User: A glutamine juts from a helix at this site on UPF0235 protein ATO7_14938, from Oceanococcus atlanticus, near a loop of leucines and proline.

The target sequence is MSENSQKEVMLEVRVSPKASRNAINGWHEGRLKISVTAAPDRGKANQAVERLLAAQLGLPRGAVEVVHGHTQRNKRVRLRASQAVLTLLPARR

The starting nanobody is QVQLQESGGGLVQPGGSLRLSCIASGRTSGISAMGWFRQVPGKERTFVSGIRWESGKAYYVNSVKGRFTISRDRAKNTVYLQMNSLKPEDTAVYYCAARDDLEARLYWGQGTQVTVSS

Here is the predicted structure of the unmutated complex.
Amino acid sequence: MSENSQKEVMLEVRVSPKASRNAINGWHEGRLKISVTAAPDRGKANQAVERLLAAQLGLPRGAVEVVHGHTQRNKRVRLRASQAVLTLLPARR
Amino acid sequence: QVQLQESGGGLVQPGGSLRLSCIASGRTSGISAMGWFRQVPGKERTFVSGIRWESGKAYYVNSVKGRFTISRDRAKNTVYLQMNSLKPEDTAVYYCAARDDLEARLYWGQGTQVTVSS
């Protein structure tokens, strides 16, 4: 087993669809704020969140999955990665 | 905007040591974290270690704790990875990454090969 494939990290996120750009905007009340350009269509916005987090954390596409809140702006995202990967998110302020 | 250049890779025997360096250049004022990933041919790139730029707080995946040490020199815009007690499973291309909070993106280097074999 690789060091990252058997670990899992849960992120609470708040998603703004139809934004001007895809971005990880920082933290607000324990949720990572994420903008995606995708429409609020459940499948498209969720896929955009997964792709953005994978790219911004340097993870494989399949390592990131929305697991709760598929139809809500507040979502829970599963990362198949070490907790240490969160070093690469914006600083908490 | 931010360019990253890795160095320090090479061939080493099991149990040996290498020190990787990564110099950030360009508009580096937004860098909030730097780190290292590695990739074995045919497998996905995986996180190894990261460091918060201002505080210097370091993070490691379990497989390298106690063997690898990440550090940074803010004056030189450089991050280092000291790799001790190297094992064949550490063989990979090592990539430097930098998180830029002003542009909300991750920058990557081109990689440096580390090979551990007897």
């Amino acid at each position: 087993m690789s060091e990252n494939s058997q670990k899992e990290v849960m992120l609470e996120v708040r998603v703004s669809p139809k934004a001007s750009r895809n971005a990880i905007n920082g933290w607000h009340e324990g949720r990572l704020k994420i903008s995606v350009t995708a429409a609020p269509d459940r499948g498209k916005a969720n896929q955009a969140v997964e792709r953005l987090l994978a790219a911004q954390l340097g993870l494989p596409r399949g390592a990131v999955e929305v697991v709760h809140g598929h139809t809500q702006r507040n979502k829970r995202v599963r990362l198949r990665a070490s907790q240490a990967v969160l070093t690469l998110l914006p600083a908490r302020r | 905007q931010v360019q990253l250049q890795e160095s320090g890779g090479g061939l080493v025997q099991p149990g040996g040591s290498l020190r990787l360096s990564c110099i950030a250049s360009g508009r580096t004022s937004g860098i909030s974290a730097m780190g290292w990933f590695r990739q074995v041919p045919g497998k996905e790139r995986t996180f190894v270690s990261g460091i918060r730029w201002e505080s210097g707080k370091a993070y490691y995946v379990n497989s390298v704790k106690g063997r690898f040490t990440i550090s940074r020199d803010r004056a030189k815009n450089t991050v280092y990875l000291q790799m001790n007690s190297l094992k064949p499973e550490d063989t990979a291309v090592y990539y430097c990454a930098a998180r830029d909070d002003l542009e909300a993106r991750l920058y990557w280097g081109q990689g440096t090969q580390v090979t551990v074999s007897s």

How does it sit?

Advisor: Every structure and binding effect here is computed rather than measured. Numbering is sequential along each chain. The binder's framework residues Phe37 and Phe47 cover the target's Leu88, CDR2 meets Thr87, and CDR3 reaches that glutamine, Gln56, and Pro90.

User: True or false: the R52S/E103A mutant and the parent sequence bind about equally.

Advisor: False; predicted binding is far worse. The binder's Arg52 hydrogen-bonds to the backbone of target Thr87 and Leu89, while its Glu103 only grazes target Arg21. The mutant has no reliable pose, but serine is probably too short for those bonds.

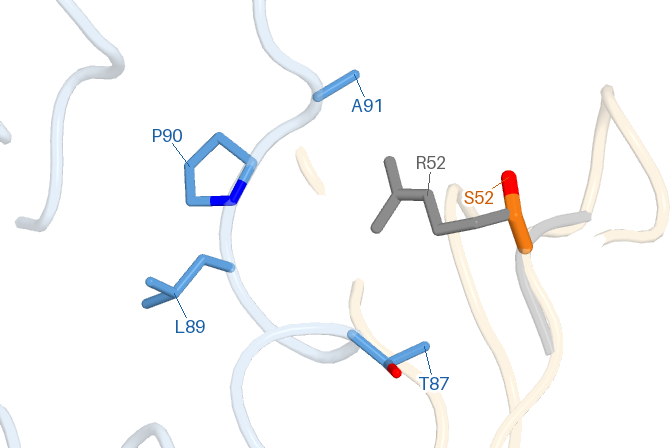
R52S overlaid on the parent's pose near Thr87 and Leu89, with the old side chain gray, the new one orange and target residues blue. Throughout, dashed lines are the polar contacts of just the one model drawn; the text follows the consensus of the predictions, so the two can differ.

User: Does R52S/D101Y raise, lower or preserve binding?

Advisor: It lowers predicted binding sharply, leaving the placement uncertain. Besides losing Arg52, the binder trades Asp101, which rests on target Pro90, for a bulky ring. Either could be responsible.

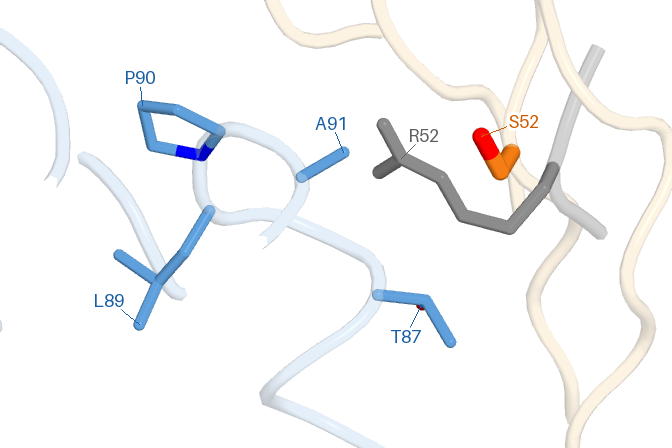
R52S beside target Thr87, Leu89 and Pro90.

User: Is G50H/Y59S bad news for binding?

Advisor: Yes, very bad in the prediction, with no settled pose. Serine removes the binder's ring lying against target Ala84 and Thr87, and histidine adds bulk where Gly50 just brushes Thr87.

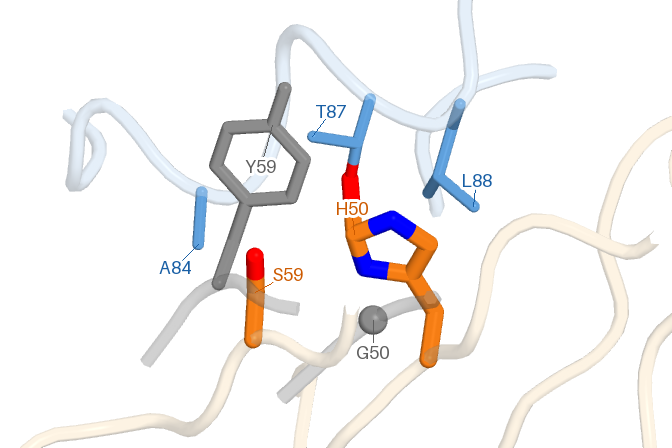
G50H/Y59S near target Ala84, Thr87 and Leu88.

User: Would one expect Y59F/R99Y to bind less well?

Advisor: Yes, much weaker binding is expected, and no clear pose emerges. Phenylalanine keeps the ring at 59. The larger chemical change removes the binder's Arg99, which hydrogen-bonds to target Gln56 and lies along Leu88 and Pro90.

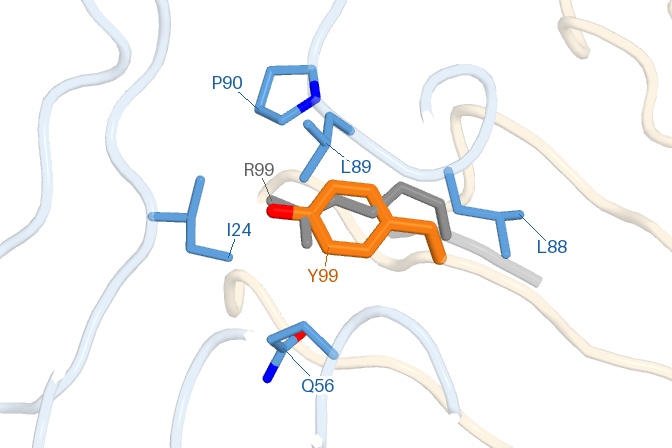
R99Y among target Gln56, Leu88 and Pro90.

User: Does D101F/L106V make a weaker binder?

Advisor: Yes, far weaker by prediction, with an unresolved pose. The binder's Leu106 nestles against target Gln56 and Leu88, which the shorter valine may not reach. Phenylalanine at 101 might suit target Pro90, but the pair shows no benefit.

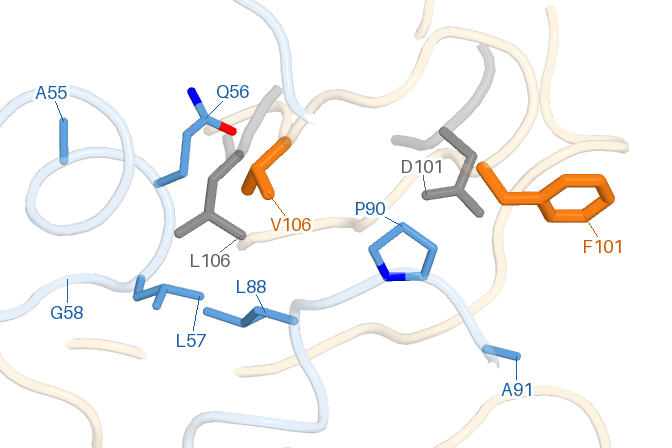
D101F/L106V near target Gln56, Leu88 and Pro90.

User: What's the outcome of R52W/S55E?

Advisor: A large predicted reduction, without a dependable pose. The binder's Ser55 has no lasting target contact, so suspicion falls on position 52. Tryptophan offers one hydrogen-bond donor where arginine offers several to the target's backbone.

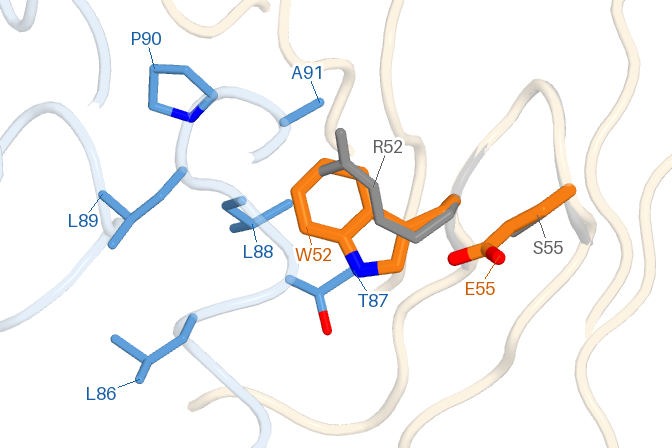
R52W/S55E overlaid on the parent's pose near target Thr87 and Leu89.

User: True or false: Y59W/L106V binds about as well as the parent sequence.

Advisor: False; it is predicted to bind worse. Tryptophan enlarges the ring over target Ala84 and Thr87, while valine shortens the side chain facing Gln56 and Leu88. The new contacts cannot be read with confidence.

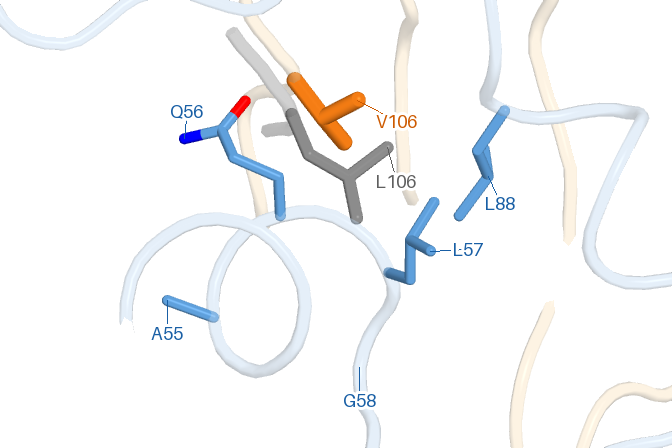
L106V facing target Gln56 and Leu88.

User: Does I51N/A104L raise, lower or preserve binding?

Advisor: It greatly lowers computed binding, and no firm pose remains. The binder's Ala104 bonds to target Gln56 through its backbone, which leucine could also do. Its Ile51 hardly meets the target but typically supports a nanobody's core, so asparagine may unsettle CDR2.

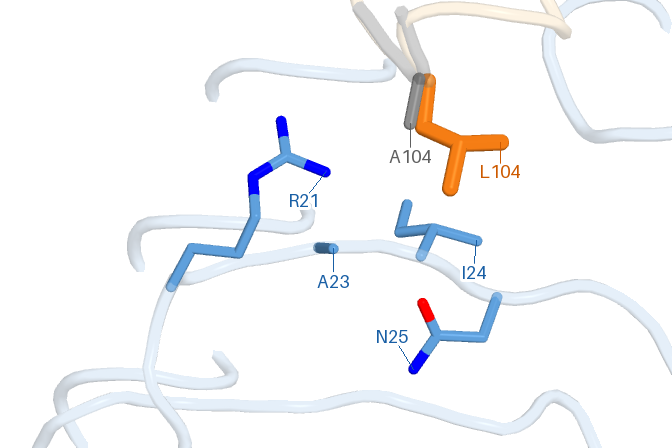
A104L near target Arg21, Ala23 and Ile24.

User: Is I51T/R99K bad news?

Advisor: Yes, predicted binding falls steeply and the pose is uncertain. Threonine makes binder position 51 more polar. Lysine keeps Arg99's charge but lacks its flat, branched tip, which may matter between target Gln56 and Leu88.

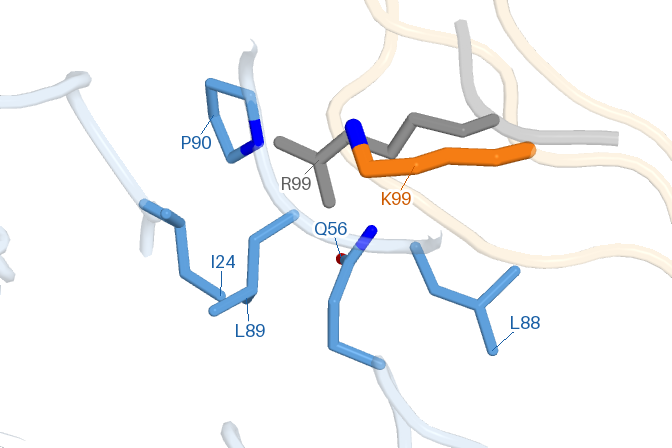
R99K beside target Gln56, Leu88 and Pro90.

User: Would one expect weaker binding from R99H/A104D?

Advisor: Yes, far weaker binding is expected, with no trustworthy pose. Both original residues hydrogen-bond to target Gln56. Histidine lacks arginine's reach, and aspartate brings a charge that could be costly to bury.

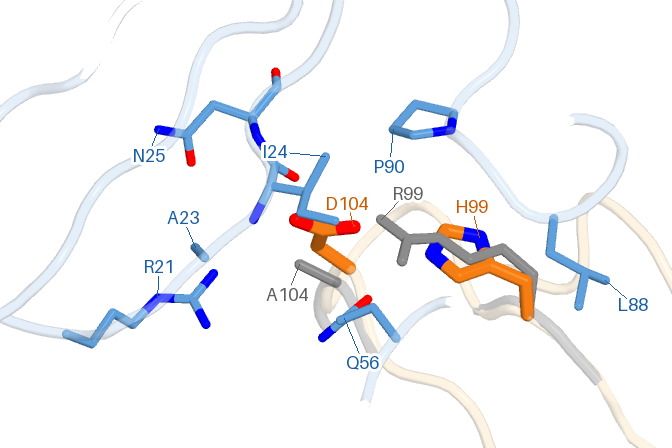
R99H/A104D overlaid on the parent's pose near target Ile24, Gln56 and Leu88.

User: Does R52Y/R99L weaken the binder?

Advisor: Yes, greatly in the model, which cannot place it reliably. The binder loses both the arginine bonded to the target's Thr87 and Leu89 backbone and the one bonded to Gln56. Leucine can pack, but its side chain cannot hydrogen-bond.

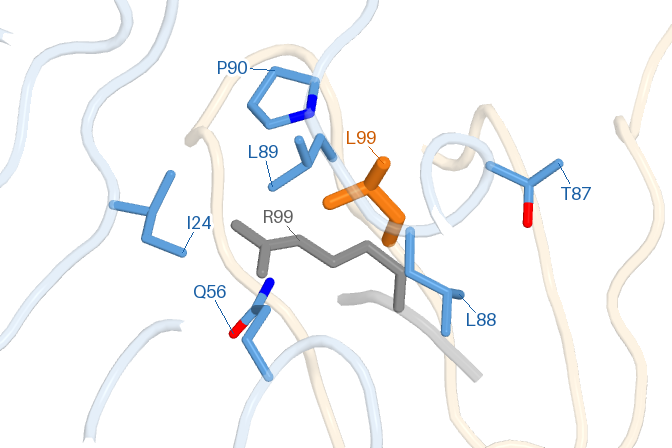
R99L near target Gln56, Leu88 and Pro90.

User: What's the outcome of E54D/A104Q?

Advisor: A large predicted improvement, so this becomes the parent sequence. The binder's Gln104 keeps alanine's backbone bond to target Gln56, adds a side-chain bond to it, packs against Ala23 and Ile24, and bonds to Ile24's backbone. Position 54 makes no steady contact before or after, so glutamine is the likelier cause, though it is not tested alone.

Elsewhere, the binder's Glu44 gains a salt bridge to target Arg80, and Arg99 bonds to Leu88's backbone while leaving Pro90. Phe37 loses target Leu57, and Phe47 loses Leu88.

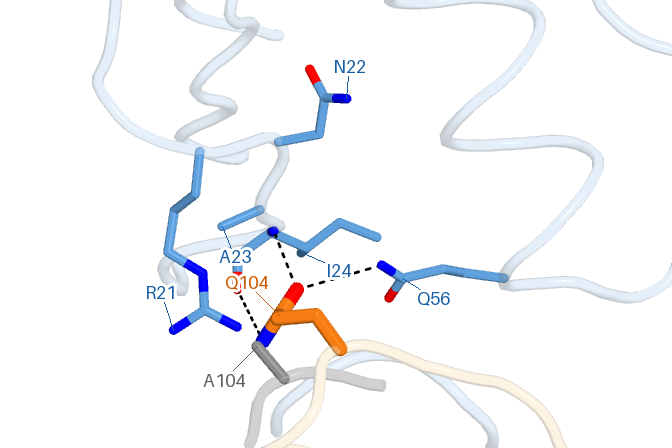
A104Q beside target Ala23, Ile24 and Gln56.

User: True or false: Y59D/R99K binds about as well as this parent sequence.

Advisor: False; predicted binding is far worse, with no credible pose. Aspartate puts a charge where the binder's ring covers target Ala84 and Thr87. Lysine may be unable to bridge target Gln56 and the Leu88 backbone as arginine does.

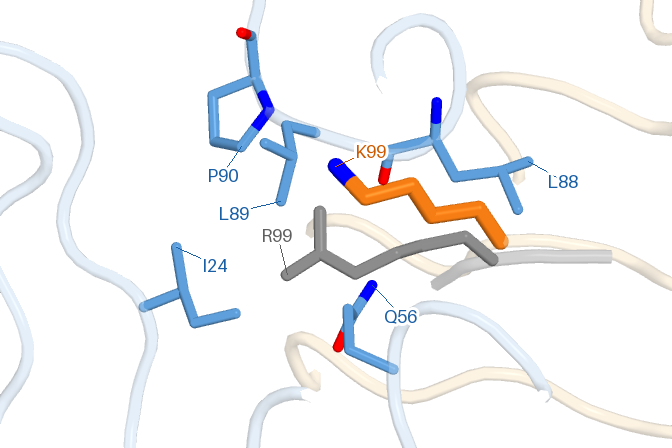
R99K between target Gln56 and Leu88.

User: Does L102I/Q104F raise, lower or preserve binding?

Advisor: It raises predicted binding, and both substitutions are carried forward. The pose shifts. The binder's Phe104 gives up glutamine's contacts, lies against target Asn25, Gly26 and Pro90, and makes a backbone bond to Arg21. Ile102 loses leucine's backbone bond to Arg21 and has no steady contact.

In the framework, Phe37 regains target Leu57, Phe47 makes a backbone bond with Gly58, and Glu44 trades its salt bridge for a bond to Arg61's backbone. Val61 and Trp108 lose their packing on target Ser82 and Gly58. A ring plausibly suits the glycine and proline surface, but the gain belongs to the pair.

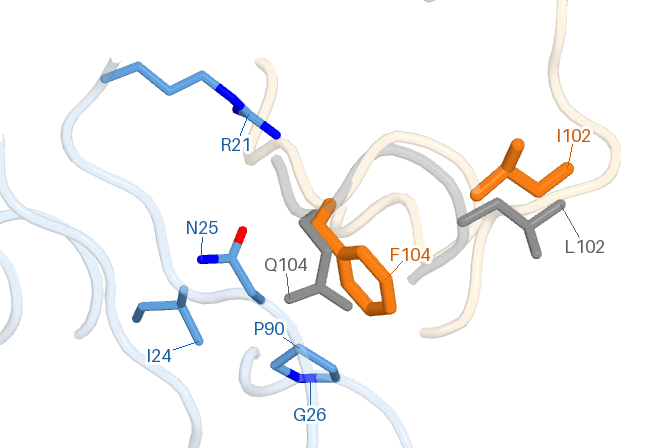
L102I/Q104F near target Arg21, Asn25, Gly26 and Pro90, with the old binder overlaid on the new pose.

User: Is G35F/Y59L bad news?

Advisor: Yes, a large loss is predicted, and the pose is undetermined. The binder's Gly35 skims target Leu88, where phenylalanine may not fit. Leucine at 59 offers target Ala84 and Thr87 a hydrophobic side chain but no flat face.

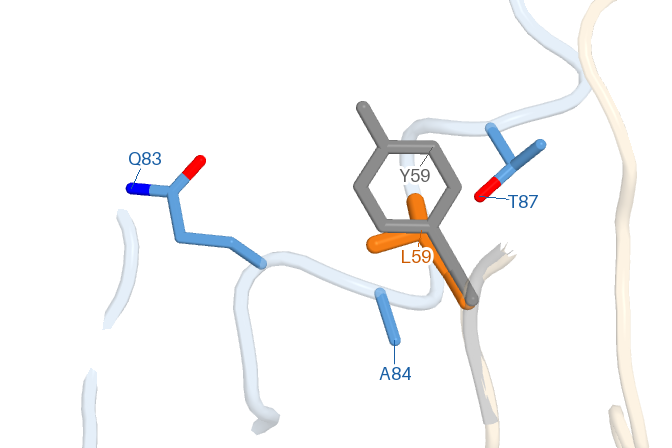
Y59L overlaid on the parent's pose near target Ala84 and Thr87.

User: Would one expect E103K/L106F to bind less well?

Advisor: Yes, much weaker binding is expected. The binder's Lys103 keeps the backbone bond to target Arg21, though it brings a like charge near it. Phe106 keeps Gln56 and adds Leu88. However, Arg99 moves its backbone-directed bond from target Leu88 to Ile24, and Phe104 leaves Pro90. The added packing may come at the cost of CDR3's fit.

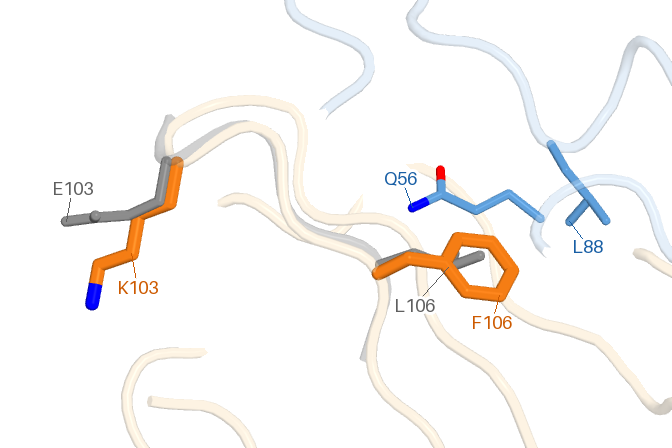
E103K/L106F near target Gln56 and Leu88.

User: Does I51E/R99N make a weaker binder?

Advisor: Yes, far weaker by prediction. The binder's Asn99 still touches target Leu88 and bonds to Leu89's backbone, but loses arginine's bonds to Gln56 and Leu88 and its packing on Leu89 and Pro90. Glu51 only grazes target Thr87, as isoleucine does, and may bury a charge. The binder's Ala33 gains contact with Thr87, apparently too little to compensate.

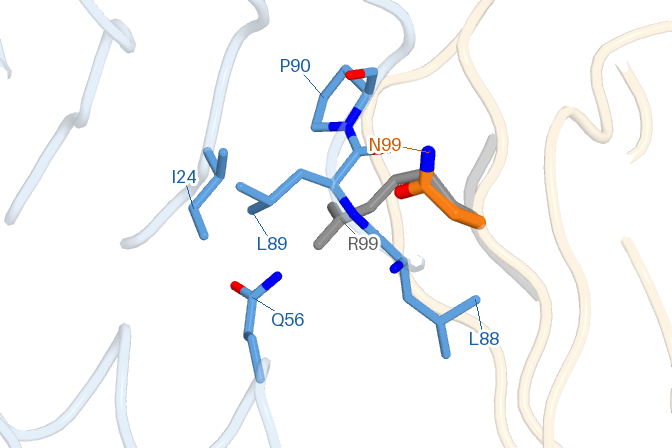
R99N near target Gln56, Leu88 and Leu89.

User: Which design is best overall?

Advisor: The one carrying E54D/L102I/A104F, predicted to bind far better than the start, with a confidently modelled interface.

Its sequence is QVQLQESGGGLVQPGGSLRLSCIASGRTSGISAMGWFRQVPGKERTFVSGIRWDSGKAYYVNSVKGRFTISRDRAKNTVYLQMNSLKPEDTAVYYCAARDDIEFRLYWGQGTQVTVSS

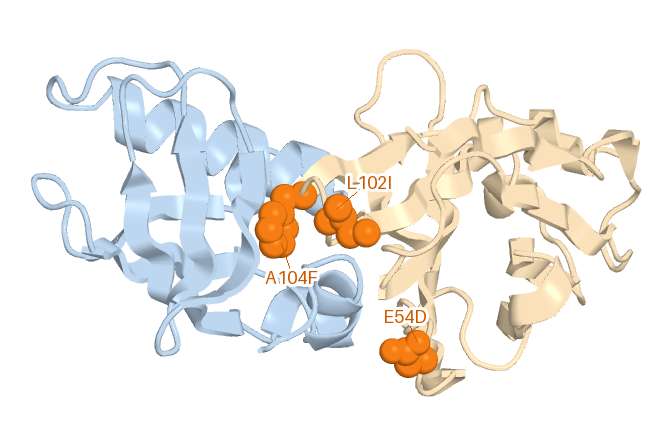
The final complex, with the target pale blue, the binder pale orange and side chains differing from the start as orange spheres.

User: What does this target want from a binder?

Advisor: The predictions favor arginine at binder positions 52 and 99, long hydrogen-bond donors that reach the backbone of target Thr87 to Leu89 and the side chain of Gln56. They favor Tyr59 over target Ala84 and Thr87, with Phe37 and Phe47 covering the neighboring hydrophobic surface. At 104, the best design has phenylalanine against target Asn25, Gly26 and Pro90, while glutamine bonded to Ile24 and Gln56 also does well.

They disfavor mutants that replace either arginine or Tyr59, add bulk at Gly35, Gly50 or Asp101, make Ile51 polar, or resize Leu106. Every substitution comes paired with another, so these preferences are inferences, best supported at 52, 59 and 99, where several different replacements all accompany predicted losses.